The target is primosomal replication protein N from a Burkholderiaceae bacterium, or possibly one domain of it, and the binder is an 84-residue helical minibinder. All structures and outcomes described here come from model predictions, and none from experiment.

Target sequence: MNQLRIRGKPVAKSALRYTPAGIAVLEASFAHEATVTEAAAERTLTFEFAAIALGAVAQALDREPLGKPMTLEGFIAPRTRRSTRLVMHITEFKITD

Starting design: MSVDEQRLYYMREFSLLLERIRRAEEANESEDEDIELHFQYIRIKAAGMRDKLEAAEPSEKPAAVAEARAILADVKRVLEFLES

Structure prediction before any mutation:
Amino acid sequence: MNQLRIRGKPVAKSALRYTPAGIAVLEASFAHEATVTEAAAERTLTFEFAAIALGAVAQALDREPLGKPMTLEGFIAPRTRRSTRLVMHITEFKITD
Amino acid sequence: MSVDEQRLYYMREFSLLLERIRRAEEANESEDEDIELHFQYIRIKAAGMRDKLEAAEPSEKPAAVAEARAILADVKRVLEFLES
Repeated sequence: MNQLRIRGKPVAKSALRYTPAGIAVLEASFAHEATVTEAAAERTLTFEFAAIALGAVAQALDREPLGKPMTLEGFIAPRTRRSTRLVMHITEFKITD
Repeated sequence: MSVDEQRLYYMREFSLLLERIRRAEEANESEDEDIELHFQYIRIKAAGMRDKLEAAEPSEKPAAVAEARAILADVKRVLEFLES
């Protein structure tokens, strides 16, 4: 199982581009803030993470302005098979206002 | 063919495609991020559609079969690009 659900605000987006096989791609950075419980203690998390969207989701995300809170669903994967850098692949998003 | 026979046909086609995708990715020597995105994209779409066909309720089968036809074409197109 590799499923991720996280809230974030887009703080940067690439231009919409198309791969050689014609797949729409959009890369973005999201700011995340949340309070979580770990080992019976609350922690405040504040960080940015890299994300990528493909196809129709990329086109939909391209239309959204920066700064709007979103609930993102997807999975994590390395950027390439050999990279230690992870990226969130967004498969679905909703504006959370 | 009946809708259920079509469902089983597409499930088999996606199983064959997933094995073909696996072999193509194994043979790939490129470290290009877009090439890897292509493999991830088609693997997820093929596996997801096969799972959807497997889980489809009777009332869902006609729509699932129609969706499977479109996804199969898309996956094959991208895979043929990757194999060229």

The binder lays its second helix across the target's strands. Its L37, Y41 and I44 cover a nonpolar surface made of target I23, V25, I52, L54 and F75, while its D34, H38 and Q40 make polar contacts with target R17, T19 and H89. On one side, R77, V78 and F81 of the third helix meet the target stretch from P20 to I23. On the other, binder E31, E33 and E36 face the arginine-rich target loop from R79 to R82.

Each design is made from the best one so far, called the parent, and is compared with it.

## Design 1: L37V

Binder L37, in the second helix, rests against target V25, I52 and L54. Taken on its own, L37V is predicted to disfavor binding. The model cannot place this variant with confidence. Valine is shorter and less suited to a helix, so it probably fills this nonpolar patch less well. The parent stays.

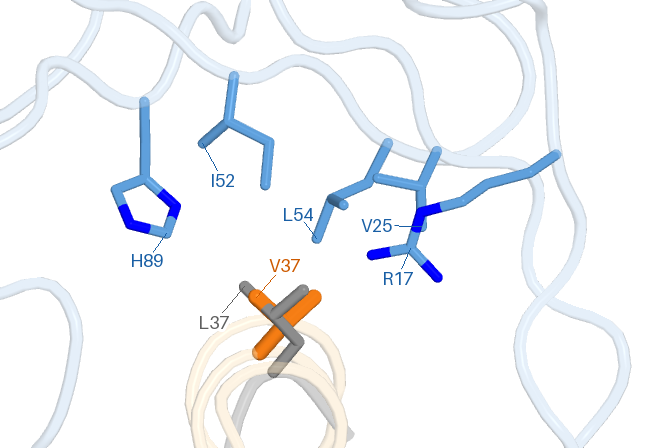
L37V near target V25, I52 and L54, with the old side chain in gray, the new one in orange and target residues in blue. In every panel, a dashed line is a polar contact in that particular model; the description keeps to bonds found in a majority of the models.

## Design 2: R77V

Binder R77 reaches from the third helix to hydrogen-bond with the backbone of target A21. With R77V, predicted binding deteriorates relative to the parent, and the mutation is dropped. No reliable complex emerges, but a valine side chain cannot donate that hydrogen bond, which may account for the loss.

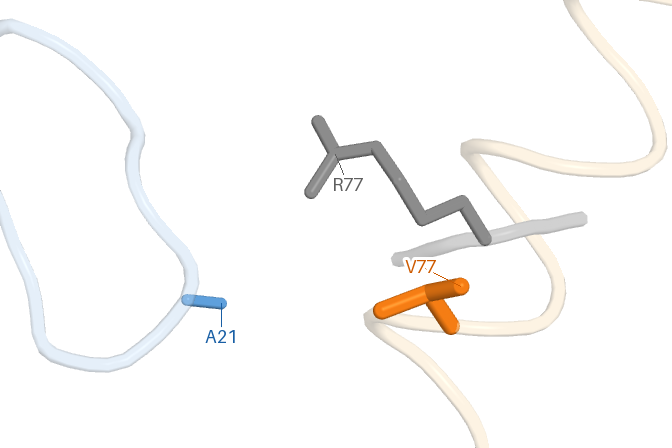
R77V beside target A21.

## Design 3: Y41L

Binder Y41, one turn along from L37, lies on target I23 and L54. Predicted affinity after Y41L stands far below that of the parent. The binding mode becomes uncertain. Leucine is still nonpolar, so the site likely depends on the reach and flat face of the tyrosine ring, or perhaps its hydroxyl. The parent is kept.

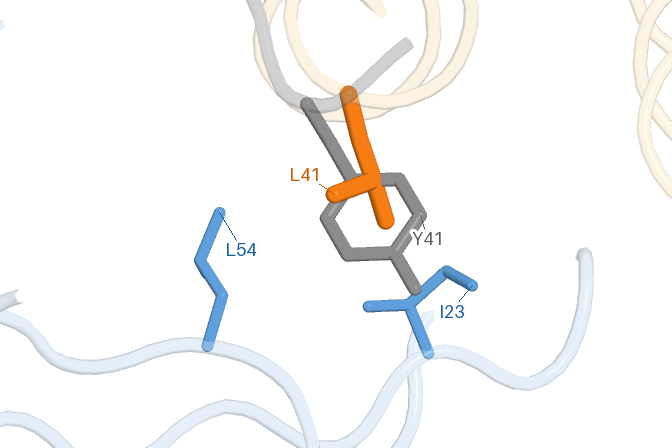
Y41L with target I23 and L54.

## Design 4: Y41R

Y41R replaces the same ring over target I23 and L54. With it, the binder is predicted to bind the target much less tightly, so tyrosine remains. Again there is no dependable placement. Arginine has the length, but it would bring a flexible, charged group onto a nonpolar surface.

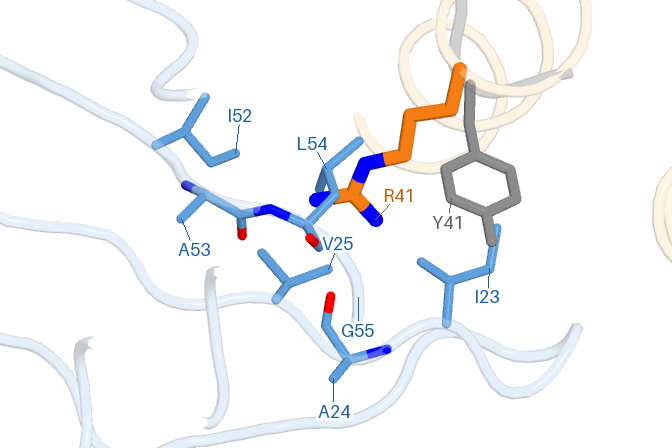
Y41R, laid onto the earlier design's pose, among target residues including I23, V25, I52 and L54.

## Design 5: E33N and Y41W

Binder E33 touches target T80, and Y41 covers target I23 and L54. With E33N and Y41W in place, the binder is predicted to underperform the parent, and neither is kept. The model settles on no clear pose. Tryptophan may be too bulky, or removing an acid beside the basic target loop may be costly; this pair cannot separate the two.

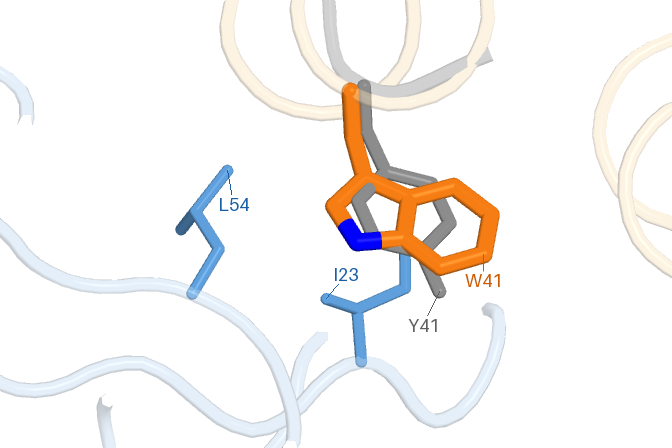
Y41W with target I23 and L54.

## Design 6: E31K

Binder E31, in the loop before the second helix, leans on target R82 and forms a salt bridge with it. Taken on its own, E31K is predicted to favor binding, and this design becomes the parent.

K31 still lies against target R82 and now hydrogen-bonds to it through backbone, while binder V78 loses contact with target I23. The loop may sit more comfortably, but the contacts do not explain why giving up a salt bridge for a like charge should help.

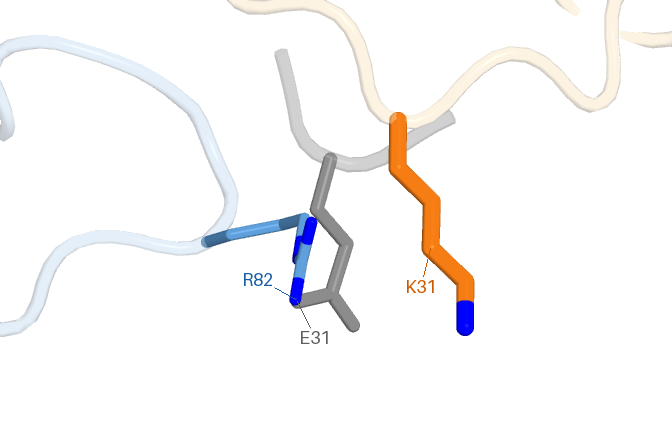
E31K beside target R82.

## Design 7: E36N and F81Y

Binder E36 touches target T80 and hydrogen-bonds to the backbone of target R81, while binder F81 covers target P20 and A21. With E36N and F81Y, predicted binding deteriorates sharply, and the parent stays.

Y81 keeps the ring's contacts, but N36 only grazes target R81. Binder K31, E33 and H38 also lose contacts, and E33 comes near the like-charged target E27. A weakened hold on the basic loop is a plausible cause, though neither mutation is isolated.

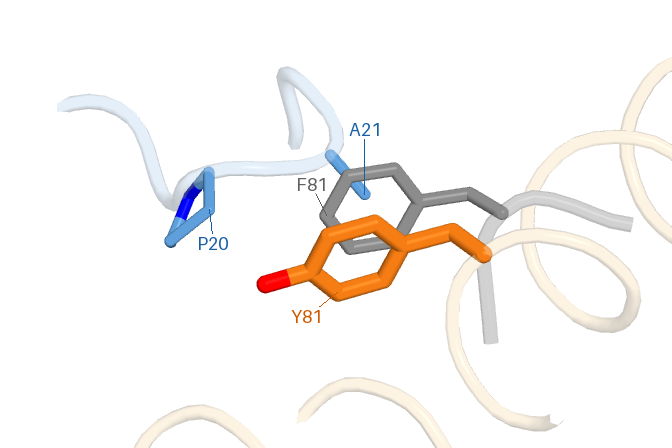
F81Y with target P20 and A21.

## Design 8: L37Y and R77K

Binder L37 fills the patch at target V25, I52 and L54, and R77 bonds to the target A21 backbone. Predicted affinity after L37Y and R77K stands below that of the parent, so both are dropped.

Y37 keeps the patch and adds a hydrogen bond to target R79. However, K77 makes no lasting contact, and binder E33 again approaches target E27. The new bond apparently cannot offset the lost one or the cost of fitting a larger ring.

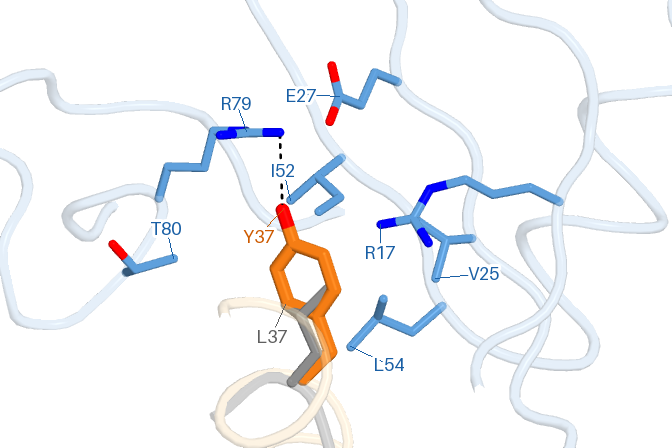
L37Y among target residues including V25, I52, L54 and R79.

## Design 9: E33S and F81L

In the parent, binder E33 touches target T80 and forms a salt bridge with target R79, while F81 sits on target P20 and A21. With E33S and F81L, the binder is predicted to bind much less tightly, and the parent stands. Its position on the target is unresolved. Removing a charge pair on one flank and an aromatic ring on the other may loosen both edges at once.

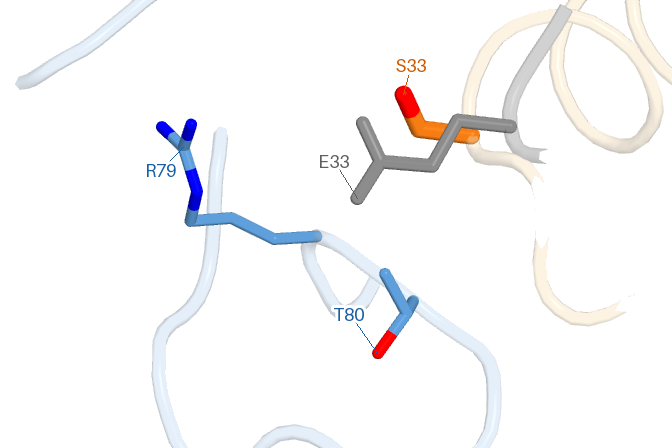
E33S near target R79 and T80.

## Design 10: E25Q and F81W

Binder E25, in the first helix, only brushes target R81, and binder F81 covers target P20 and A21. With E25Q and F81W in place, the binder is predicted to fall far short of the parent, and both are discarded.

Q25 now rests on target R81, and W81 keeps the ring's partners. Yet binder E36 loses its hydrogen bond to the target R81 backbone, and H38 leaves target P20. The larger ring may shift the binder, or the lost negative charge may matter.

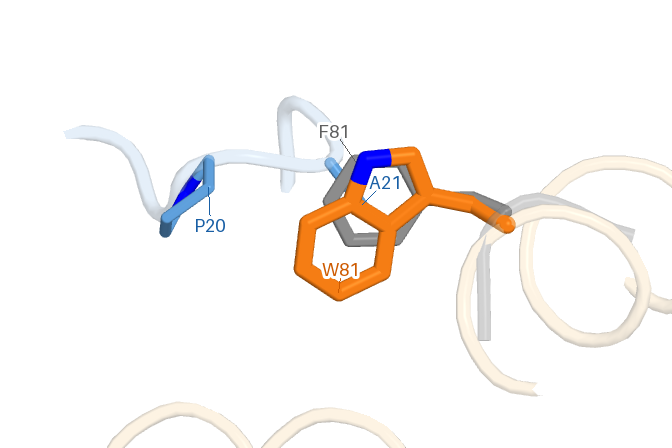
F81W with target P20 and A21.

## Design 11: H38D

Binder H38 hydrogen-bonds to target T19 and the A21 backbone, and its contacts extend to target P20 and I23. Taken on its own, H38D is predicted to favor binding, and it joins E31K in the new parent.

D38 keeps both hydrogen bonds but no longer touches target P20 or I23. Binder I35 gains contact with target P20 as D34 loses it, and K31 stops leaning on target R82. A compact, strong hydrogen-bond acceptor probably suits this turn of the target better than a ring does.

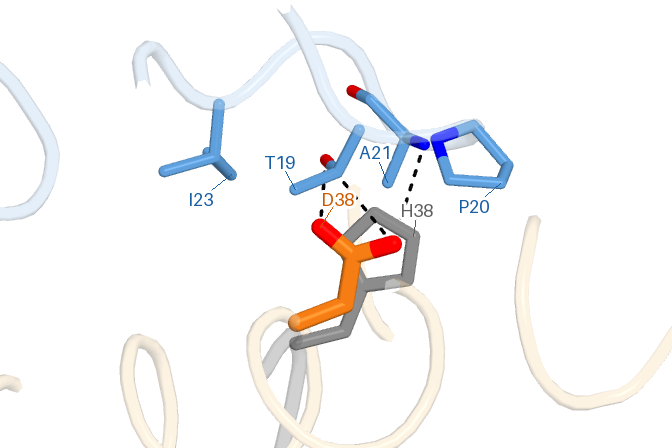
H38D with target T19, P20, A21 and I23.

## Design 12: Q40H

Binder Q40 hydrogen-bonds to target H89. With Q40H, predicted binding deteriorates relative to the parent, so glutamine stays. H40 gives up that bond and lies against target F75, which binder I44 no longer touches. The ring seems to take over an existing nonpolar contact at the price of a polar one.

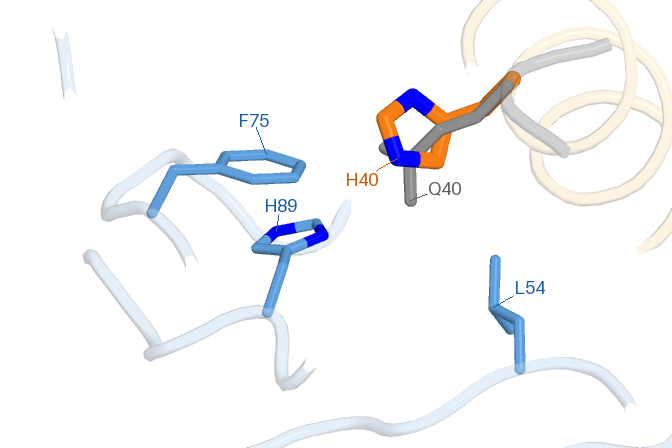
Q40H with target L54, F75 and H89.

## Design 13: R77Y and F81Y

Binder R77 bonds to the target A21 backbone, and F81 covers target P20 and A21. Predicted affinity after R77Y and F81Y stands below that of the parent, which is retained.

Y81 holds the same contacts, but Y77 finds no stable partner, and binder L37 slips off target L54. Loss of the arginine's hydrogen bond would fit the other variants at 77, although Y81 may contribute.

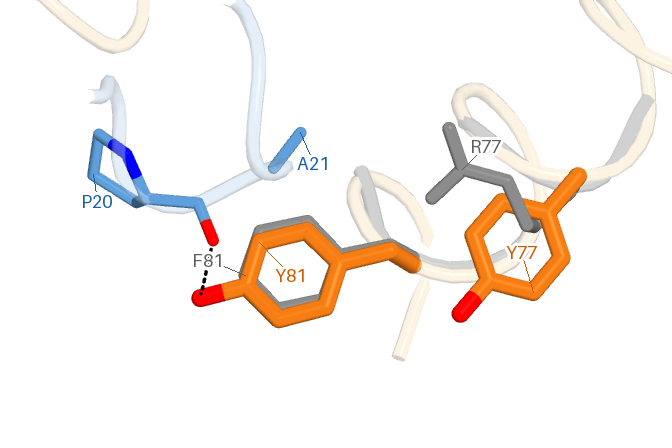
F81Y and R77Y near target P20 and A21.

## Design 14: S30E and D32G

In the binder's loop, S30 has no regular target partner, and D32 only skims target P20 and R82. With S30E and D32G, the binder is predicted to bind less tightly, and neither is carried forward.

E30 gains a salt bridge with target R82, while G32 makes no persistent contact. Glycine may loosen the loop or the start of the second helix by more than an exposed salt bridge can repay.

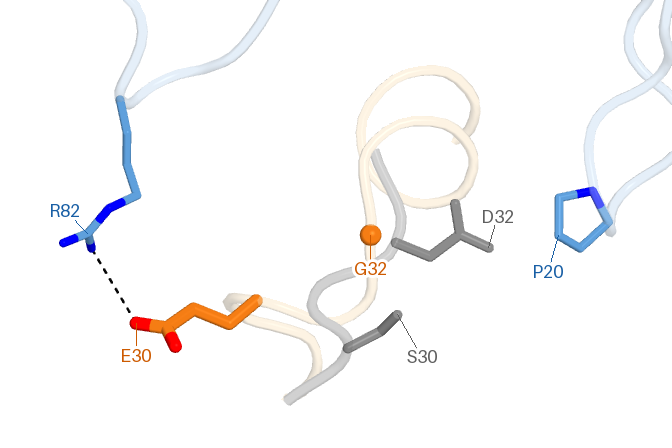
D32G and S30E near target P20 and R82.

## Design 15: K45M

Binder K45 lies farther along the second helix and has no sustained contact with the target. With K45M in place, the binder is predicted to roughly match the parent, which stays. M45 does not engage the target either, consistent with a position that tolerates losing its charge.

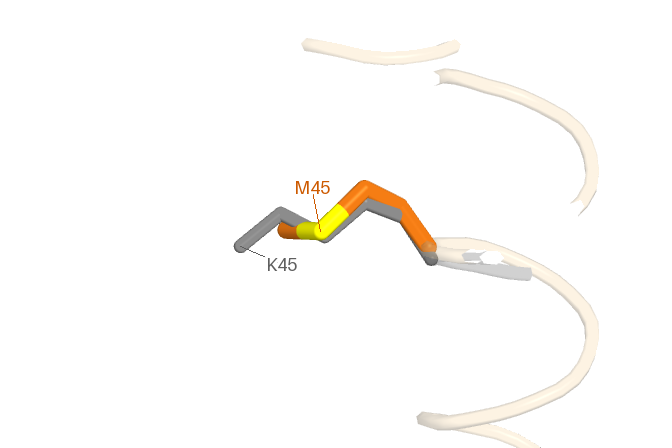
K45M, with no target residue close enough to be drawn.

## Design 16: L37F and D38I

Binder L37 sits on target V25, I52 and L54, and D38 hydrogen-bonds to target T19 and the A21 backbone. Taken together, L37F and D38I are predicted to strongly disfavor binding, and the parent is unchanged.

F37 keeps the leucine's partners. I38 touches target T19 and A21 but makes neither hydrogen bond, and binder I35 leaves target P20. Covering those polar groups with a nonpolar side chain is a likely cost, though the larger ring could add to it.

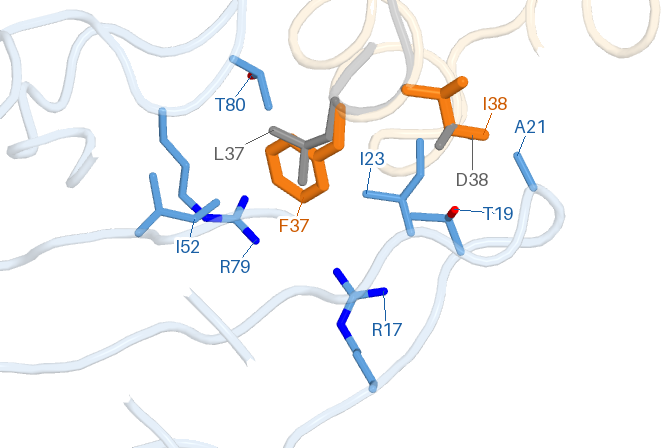
L37F and D38I among target residues including T19, A21, I23 and I52.

## Design 17: I42A and K45M

Neither I42 nor K45, both in the binder's second helix, contacts the target consistently. With I42A and K45M, predicted binding improves, and both enter the new parent.

The new side chains also stay off the target, but binder V78 regains contact with target I23. Since K45M alone was about neutral, the gain points to I42A, by itself or in concert with M45. Alanine is small and helix-friendly and may let the second and third helices settle differently.

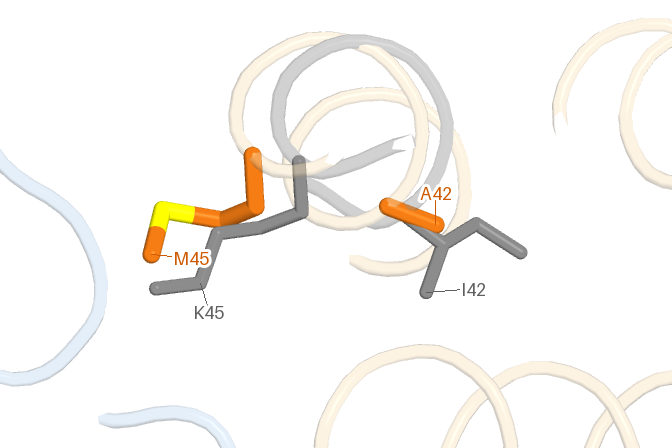
I42A and K45M, with no target residue close enough to be drawn.

## Design 18: V78I and F81V

Binder V78 touches target I23, and F81 covers target P20 and A21. Predicted affinity after V78I and F81V stands below that of the parent, so both are dropped.

I78 reaches target A21 as well as I23, but V81 retains only A21. Binder Q40 loses target L54, E36 gains a salt bridge with target R82, and K31 moves away from that arginine. Uncovering the proline may outweigh these more favorable charge arrangements, though the two mutations are not separated.

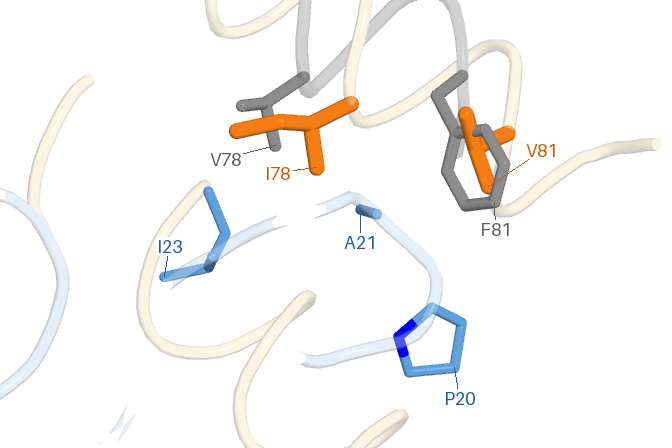
V78I and F81V with target P20, A21 and I23.

## Design 19: F81R

F81R alone replaces the binder's ring over target P20 and A21. With it, the binder is predicted to bind less tightly, and the parent is kept.

R81 of the binder touches target A21 and hydrogen-bonds to its backbone, but leaves target P20. Binder R77 loses its own bond to that backbone, Q40 leaves target L54, and K31 moves away from target R82. The new arginine seems merely to displace the existing one while sacrificing the ring-on-proline contact.

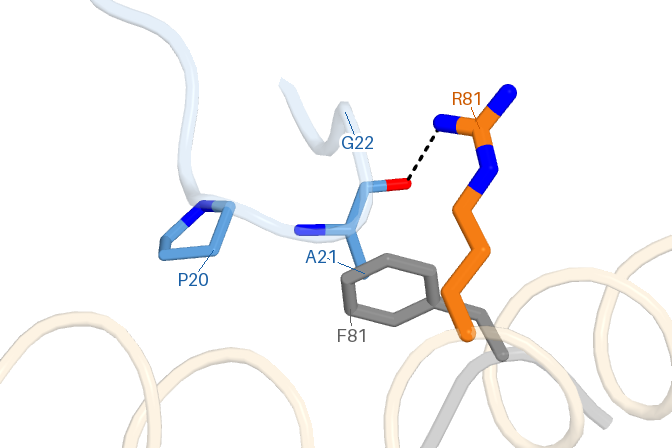
F81R with target P20, A21 and G22.

## The best design

Design 17 is the best overall, carrying E31K, H38D, I42A and K45M. It is predicted to bind far better than the starting design, with a confidently modelled interface.

Final design: MSVDEQRLYYMREFSLLLERIRRAEEANESKDEDIELDFQYARIMAAGMRDKLEAAEPSEKPAAVAEARAILADVKRVLEFLES

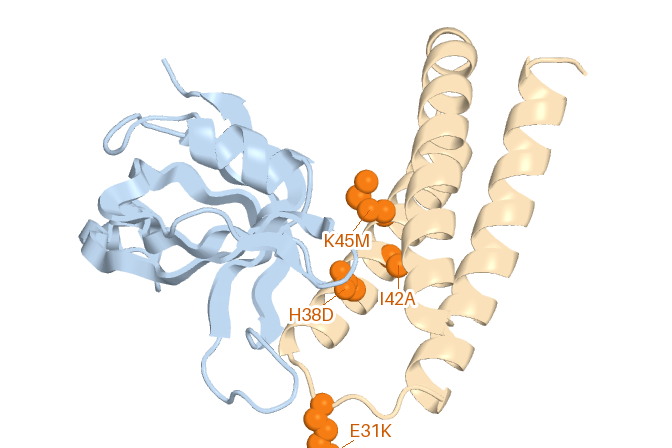
The whole final complex, with the target in pale blue, the binder in pale orange and side chains that differ from the start as orange spheres.

## What this target wants

The predictions favor a nonpolar center on the binder's second helix: leucine at 37 on target V25, I52 and L54, tyrosine at 41 on target I23, L54 and G55, and isoleucine at 44 on target F75. Single replacements at 37 and 41 fared worse, as did larger rings there, though those came only in pairs.

Around that center, they favor specific hydrogen bonds: a small acid at 38 for target T19 and the A21 backbone, glutamine at 40 for target H89, and arginine at 77 for the A21 backbone. Phenylalanine at 81 covers target P20 and A21, supported by I35 and V78. No design replacing it improved, although only arginine was tried alone.

Binder E25, E33 and D34 pair with target R81, R79 and R17 respectively, and E36 holds the target R81 backbone. These acids look worth keeping, but none was changed in isolation. Charge matching is not a general rule here, since lysine is favored over glutamate at 31 despite neighboring target R82. Away from the interface, alanine at 42 is favored alongside methionine at 45.

The predictions argue against shrinking the central side chains, putting charge on the nonpolar patch, or trading established hydrogen bonds and the cover on target P20 for new contacts at the rim.